User: The target is mannose-1-phosphate guanylyltransferase 1, or possibly one domain of it: MELPYRVEKPWGYELVWARTDRYVGKIIHIEPGHLLSLQYHNQKDETIFVLRGEIIFRIKEGEKLVERRMREGESCHIPPLTVHQMEAVSSADLLEASTPELDDVVRLEDRYGRV

The starting design is an 86-residue minibinder: QLTEEEEIEEIRRMIEEVIPESISRRERRQLLEIFVKFVRQASASERRSLKRELRELRRNPGRVEGLSAHEFQRRVMLALFGRAAQ

In silico complex, binder last:
């Protein structure tokens, strides 16, 4: 598939602007008030960075989902097998840099029925 | 009193006993590796929750009969969280 390409999501879209056998670069656009899946990846290693807007980032530490409010210029590393969830406080644009694994997500909870 | 490593191995065996036959040998191995990683990071409360569900599945294997590897993985992970499906 030629770059860039867009993947529609119930909460917004992803724009894949880089993809090789070693890495993927995406823009993730999230409409305000949307709650993304509580999920993890089996193999994907990724970092997100807030280009615009604000999100609540939740990461499982022990029994709790620990919340972090992330604003423009902040980043967070999400290793494989790390349970996390994002929620857009405002319309948000994120950058994702990751390893190239696609379709390795496990959704534990999803507001949009995509388990 | 089990050591941490002995408890993790006990849980690994409990999971292996309930993996449905519909899941291939290769997928079974991959699932067990993933589950051990999560169990190692889990709290004592989460480990107890998972053991409770695994004992129930051992008694009632029909509850996981025919599940895909993805579906089984999700079921076990929800049990480890202790109630993600509320």

Where do they meet?

Reply: Binder helices 2 and 4 lie against target strands and loops bearing Tyr40, Asn42, Leu81, Val83 and Leu108. Helix 3 and the loop before it meet the target's charged Lys60 and Glu63. All structures and binding effects here are computed, not measured.

User: The start is our first incumbent, the design to beat. Its Gln41, on helix 2, has no steady target contact. Would Q41M make binding worse or better?

Reply: Neither, by prediction. Methionine only grazes target Gly62 and Leu81, probably burying too little surface to matter. The incumbent stays.

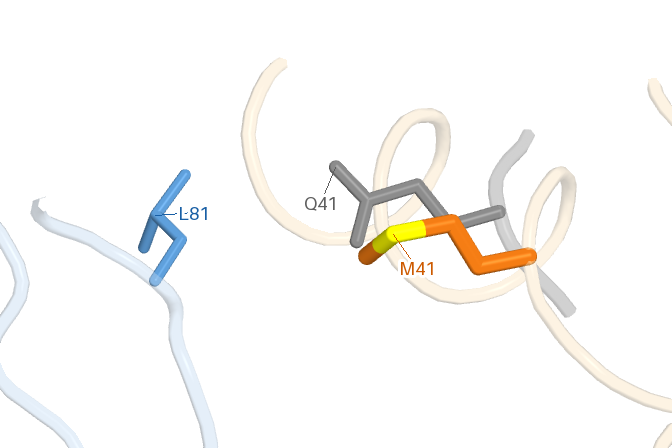
Q41M beside target Leu81, with the old side chain gray, the new one orange and the target blue. In every panel, a dashed line is a polar contact in that particular model; some don't hold up in repeat predictions, and the text doesn't count them.

User: Binder Arg74, on helix 4, hydrogen-bonds to the backbone of target Arg107 and Leu108 and rests against Leu108 and Val115. Is binding preserved in R74Y?

Reply: No, predicted binding falls sharply, and the mutant has no reliable pose. A rigid tyrosine probably cannot replace arginine's long reach and multiple hydrogen-bond donors.

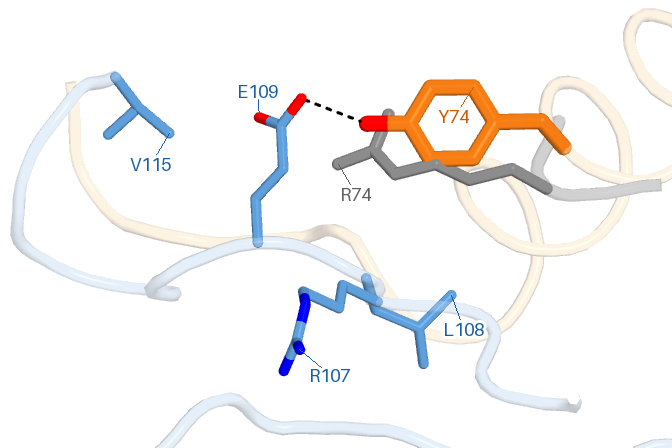
R74Y with target Arg107, Leu108, Glu109 and Val115.

User: Binder Leu78, on the same helix, touches target Leu108. Evaluate L78F against the incumbent.

Reply: It is expected to underperform. Its placement is uncertain, but the larger ring may fit poorly where the two leucines meet.

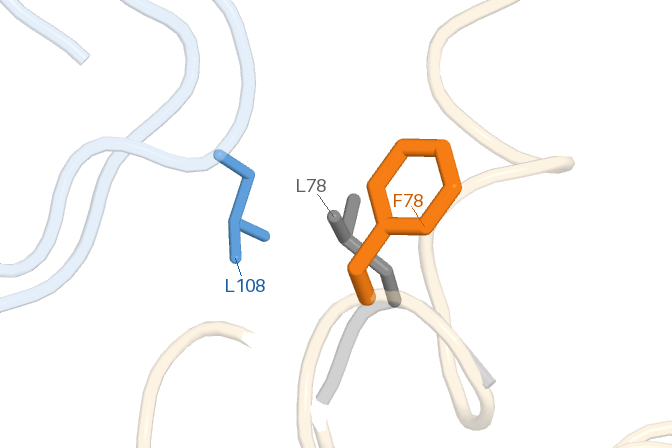
L78F beside target Leu108.

User: Binder Gln73, also on helix 4, hydrogen-bonds to target Tyr40. Does Q73L make the binder less sticky?

Reply: Yes, far less in the prediction, with no convincing bound arrangement. Leucine's side chain cannot hydrogen-bond, which suggests that a polar tip matters here.

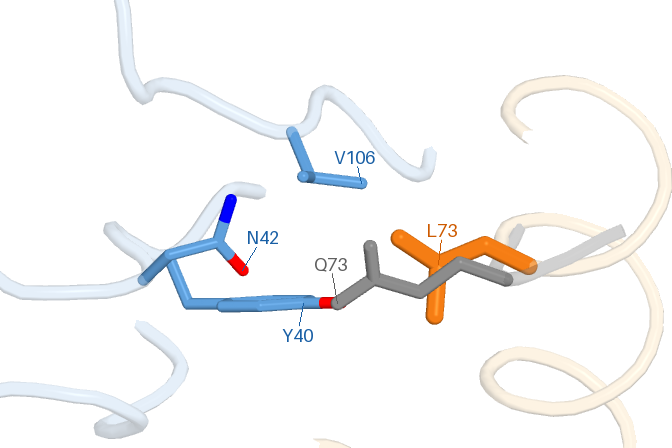
Q73L with target Tyr40, Asn42 and Val106.

User: Binder Phe81, on helix 4, lies against target Lys60, Val83 and Leu108. Would F81W help or hurt?

Reply: Predicted binding is about the same, so phenylalanine stays. Tryptophan contacts target Leu38, Lys60, Leu65 and Val83, while binder Gln73 picks up target Val106. Losing the ring's contact with target Leu108 may offset those gains.

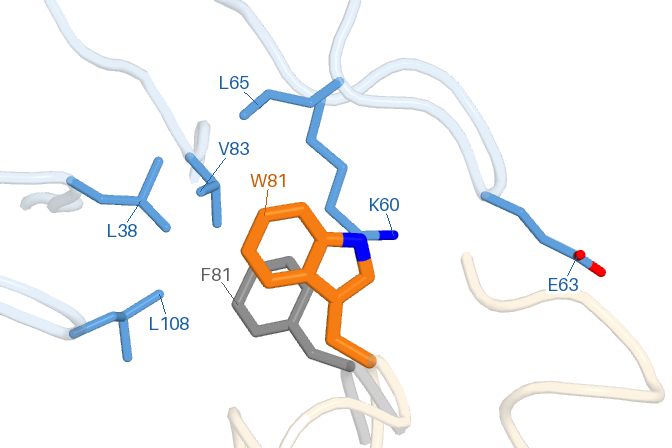
F81W among target Leu38, Lys60, Leu65, Val83 and Leu108.

User: Does binding hold up if F81Q replaces that same ring?

Reply: No, it is predicted to weaken, and no dependable pose emerges. A polar amide probably suits the greasy target Val83 and Leu108 poorly.

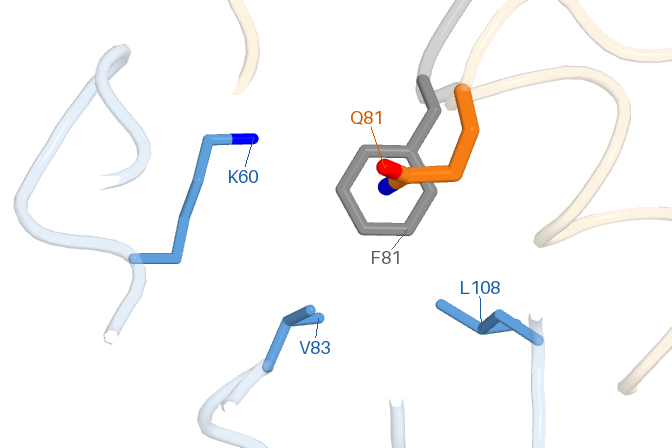
F81Q with target Lys60, Val83 and Leu108.

User: Binder Ala84 sits in a loop without any lasting target contact. How does A84N compare?

Reply: It is expected to match the incumbent and isn't kept. Asparagine finds no steady partner either, which may explain the tie. Elsewhere, binder Ile34 gains contact with target Leu81, and binder Arg74 loses its bond to the target's Leu108 backbone.

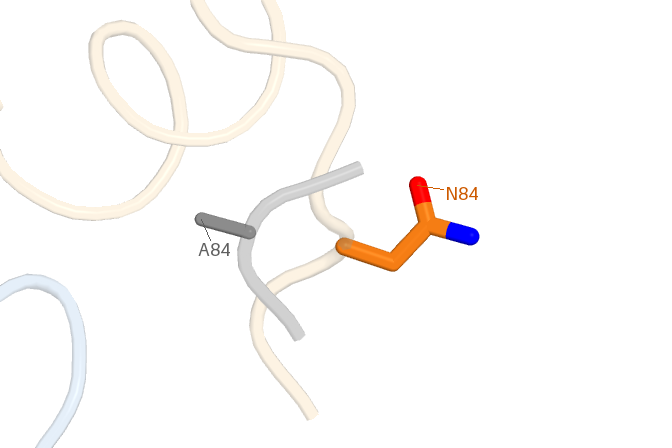
A84N, with the old binder laid onto the new pose and no target residue near enough to draw.

User: Back at binder Arg74, which bonds to the target backbone, does R74N cost any stickiness?

Reply: Yes, modelled binding is weaker, and the pose is unresolved. Asparagine can donate hydrogen bonds, but it is uncharged and probably too short to span the gap.

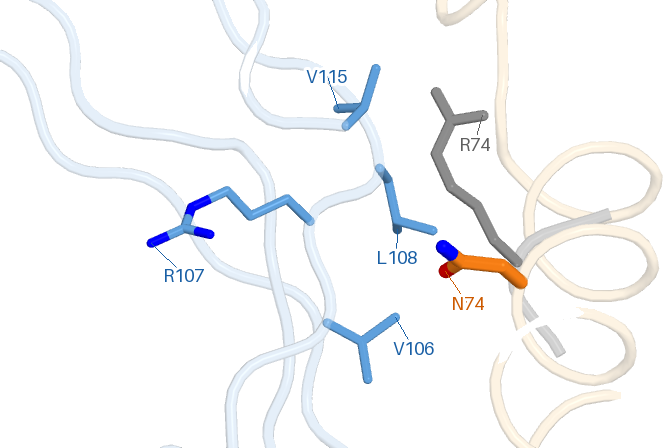
R74N with target Val106, Arg107, Leu108 and Val115.

User: Binder Ser45, on helix 3, only brushes target Glu63. Would S45R bind worse or better?

Reply: Better, by prediction. Arginine forms a salt bridge with target Glu63, apparently supplying the reach and positive charge that serine lacks. This mutant becomes the incumbent.

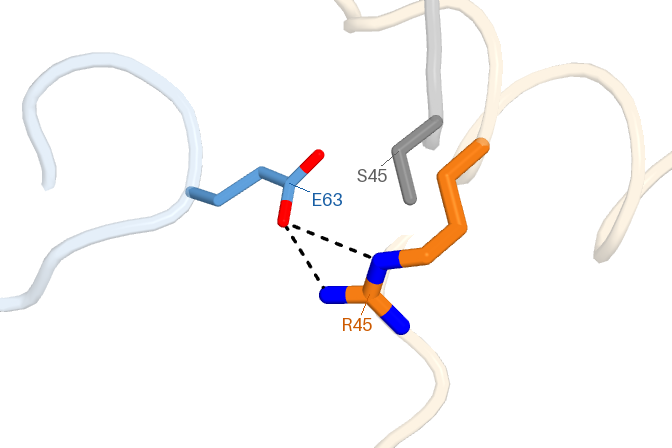
S45R beside target Glu63.

User: With S45R carried forward, is binding preserved when F81M replaces the ring against target Lys60, Val83 and Leu108?

Reply: Preserved and greatly improved in the prediction, so the swap is kept. Methionine lies against just target Lys60, and the contacts alone don't explain the gain. Given the tryptophan and glutamine results, a side chain that is both nonpolar and flexible may fit best.

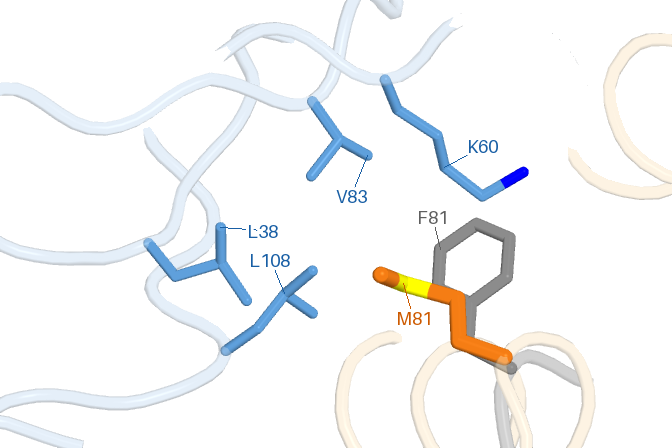
F81M among target Leu38, Lys60, Val83 and Leu108.

User: Binder Phe38, on helix 2, presses against target Tyr40 and Leu81. Evaluate F38L.

Reply: It is expected to outperform the incumbent and takes its place. Leucine keeps both partners, and its smaller size may let the helices settle differently. Binder Gln41 and His70 gain hydrogen bonds to the target backbone at Leu81 and Arg107, respectively, and binder Met77 reaches target Val83. In exchange, binder Gln73 loses its bond to target Tyr40, and binder Ile34 and Leu78 part from target Leu81 and Leu108.

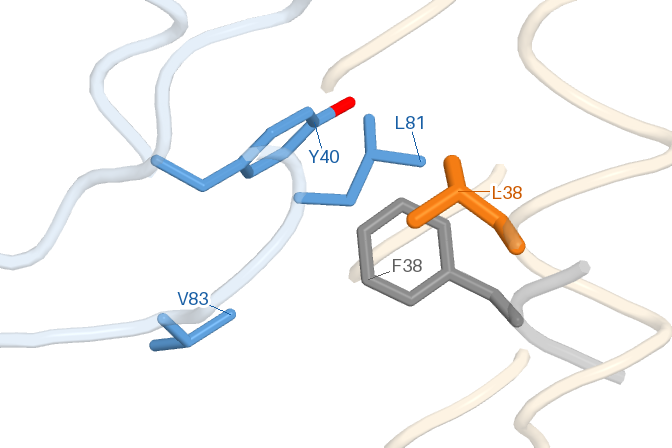
F38L with target Tyr40, Leu81 and Val83.

User: Binder Leu38 now covers target Tyr40 and Leu81. Is L38M less sticky?

Reply: No, about equally sticky as modelled, so leucine stays. Methionine touches the same pair, suggesting that either nonaromatic, greasy chain serves. Binder Leu78 regains target Leu108, while binder Gln41 loses its backbone partner.

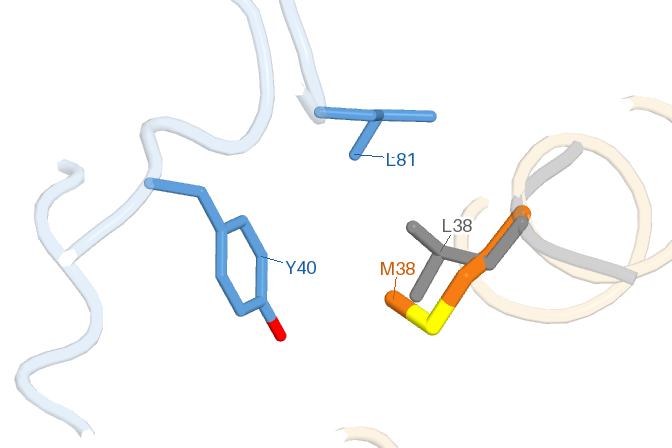
L38M beside target Tyr40 and Leu81.

User: Binder Met77, on helix 4, nestles among target Tyr40, Val83 and Leu108. Would M77W be better or worse?

Reply: Far worse, by prediction. Tryptophan keeps those partners and adds target Lys60, but binder Gln41 and His70 lose their bonds to the target backbone, and binder Met81 leaves target Val83. The bulky ring probably wedges the surrounding interface apart.

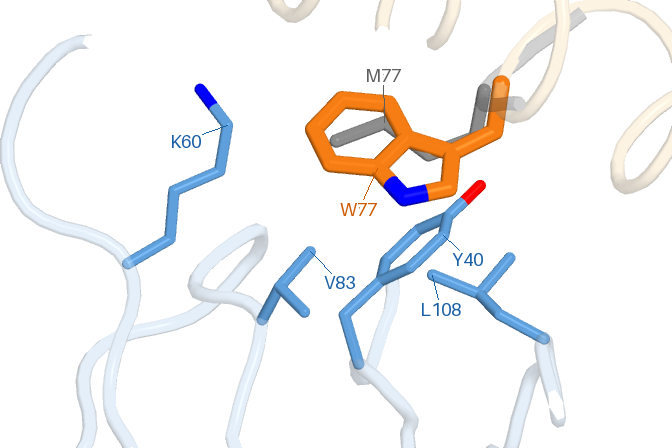
M77W among target Tyr40, Lys60, Val83 and Leu108.

User: Binder His70, on helix 4, touches target Val106 and bonds to the backbone of target Arg107. Is binding preserved in H70Q?

Reply: Yes, predicted binding is essentially preserved, though histidine stays. Glutamine bonds to the backbone of target Val105 instead, so one polar link seems to substitute for another.

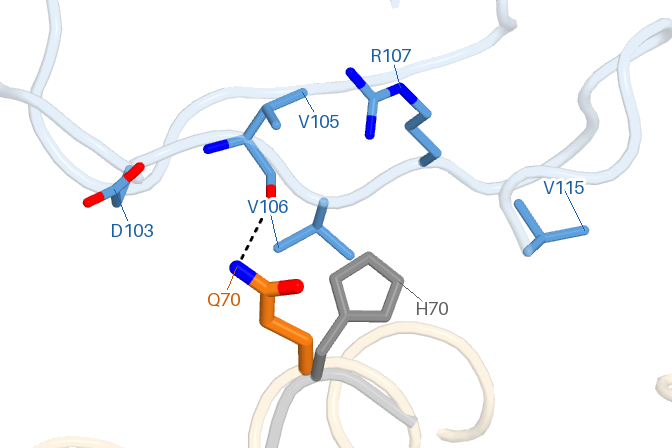
H70Q near target Val105, Val106 and Arg107.

User: Binder Arg74 now bonds to the target's Leu108 backbone and leans on target Leu108 and Val115. How does R74M compare?

Reply: It is expected to underperform badly. Methionine still touches target Leu108 but loses the hydrogen bond and target Val115. Together with tyrosine and asparagine, it suggests that this position needs both length and a charged, hydrogen-donating tip.

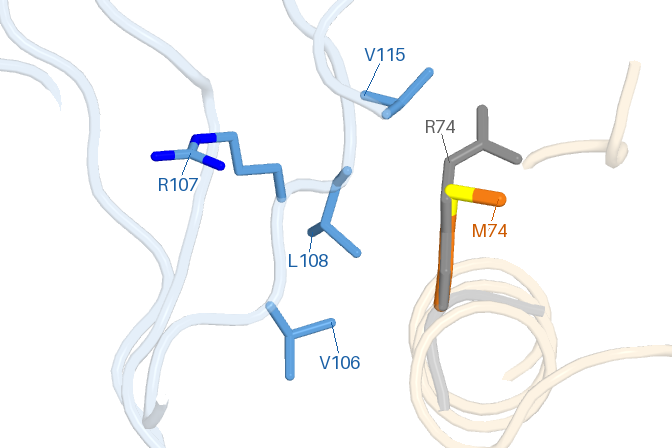
R74M with target Val106, Arg107, Leu108 and Val115.

User: Does L38K, replacing the binder leucine against target Tyr40 and Leu81, reduce stickiness?

Reply: Yes, greatly, as modelled. Lysine touches target Leu81 and bonds to its backbone but abandons target Tyr40. Binder Gln41 and His70 lose their backbone partners, binder Gln73 shifts from target Val106 to Tyr40, and binder Arg74 regains the target's Arg107 backbone. The new bonds probably cannot repay the cost of putting a charge on a nonpolar patch.

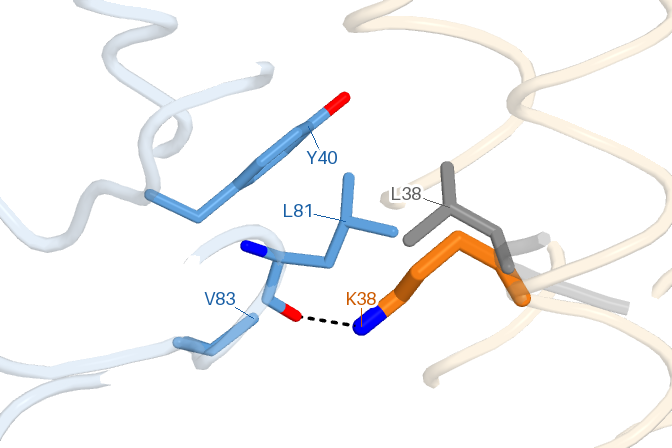
L38K with target Tyr40, Leu81 and Val83.

User: In the incumbent, binder Gln73 bonds to target Asn42 and touches target Val106. Would Q73I help or hurt?

Reply: It is predicted to hurt severely, leaving no trustworthy pose. Like leucine, isoleucine removes the amide, so lost hydrogen bonding is the likely common cause.

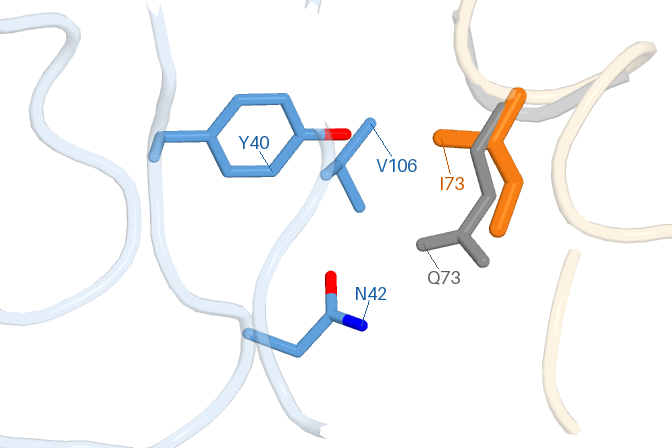
Q73I with target Tyr40, Asn42 and Val106.

User: Binder Gln41 now bonds to the backbone of target Leu81. Is binding preserved in Q41Y?

Reply: No, computed binding drops steeply. Tyrosine finds no stable contact, binder His70 loses its backbone bond, and binder Met77 leaves target Val83, although binder Gln73 and Leu78 regain target Tyr40 and Leu108. The earlier Q41M may be harmless because the starting design has no bond here to lose, though tyrosine's bulk could also matter.

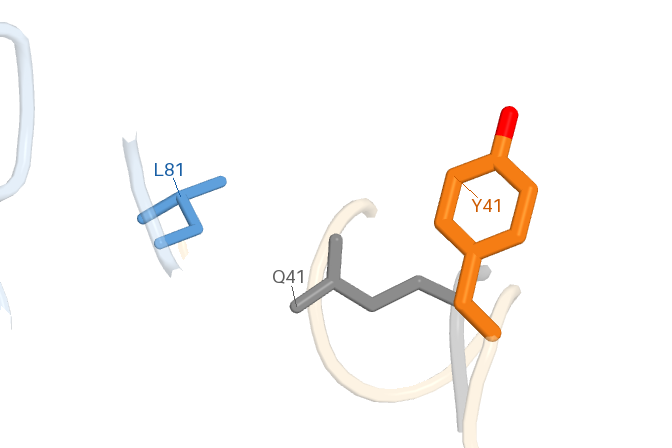
Q41Y beside target Leu81.

User: Binder Glu46, on helix 3, forms a salt bridge with target Lys60 and touches target Glu63. Evaluate E46D.

Reply: It is expected to underperform the incumbent. Aspartate keeps the salt bridge, but its negative charge sits close to target Glu63, probably causing repulsion.

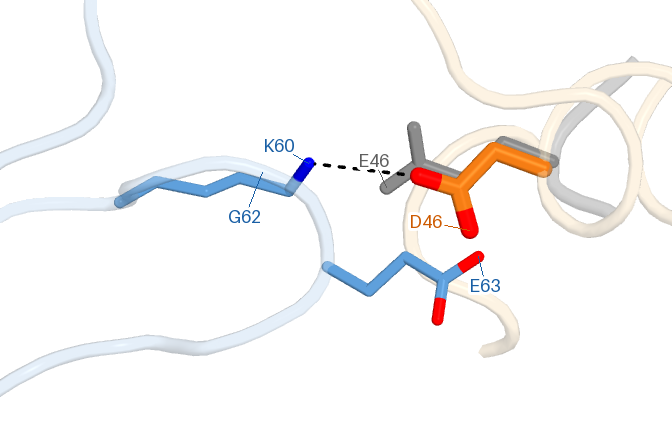
E46D with target Lys60, Gly62 and Glu63.

User: Which design comes out best overall?

Reply: The one carrying F38L+S45R+F81M, which has a confidently modelled interface and is predicted to bind far better than the start: QLTEEEEIEEIRRMIEEVIPESISRRERRQLLEIFVKLVRQASARERRSLKRELRELRRNPGRVEGLSAHEFQRRVMLALMGRAAQ

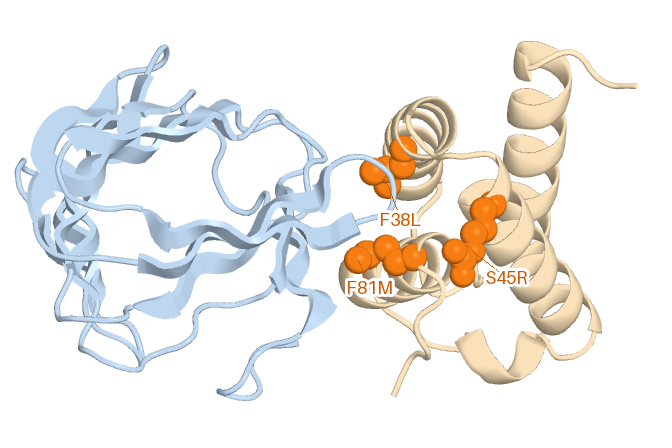
The final complex, with the target pale blue, the binder pale orange and the side chains that differ from the start as orange spheres.

User: What does this target want from a binder?

Reply: The predictions favor nonpolar side chains of moderate size over target Tyr40, Leu81, Val83 and Leu108: leucine or methionine at binder position 38, and methionine at 77 and 81. They disfavor tryptophan at 77, phenylalanine at 78, lysine at 38 and glutamine at 81.

Around that patch, they favor hydrogen bonds. Binder Arg74 beats every replacement tried, Gln73 beats both nonpolar alternatives, and Gln41 appears to matter once it reaches the target backbone. Binder position 70 accepts histidine or glutamine.

At the charged edge, they favor binder Arg45 opposite target Glu63 and binder Glu46 opposite target Lys60, while avoiding the shorter aspartate at 46, which brings like charges together.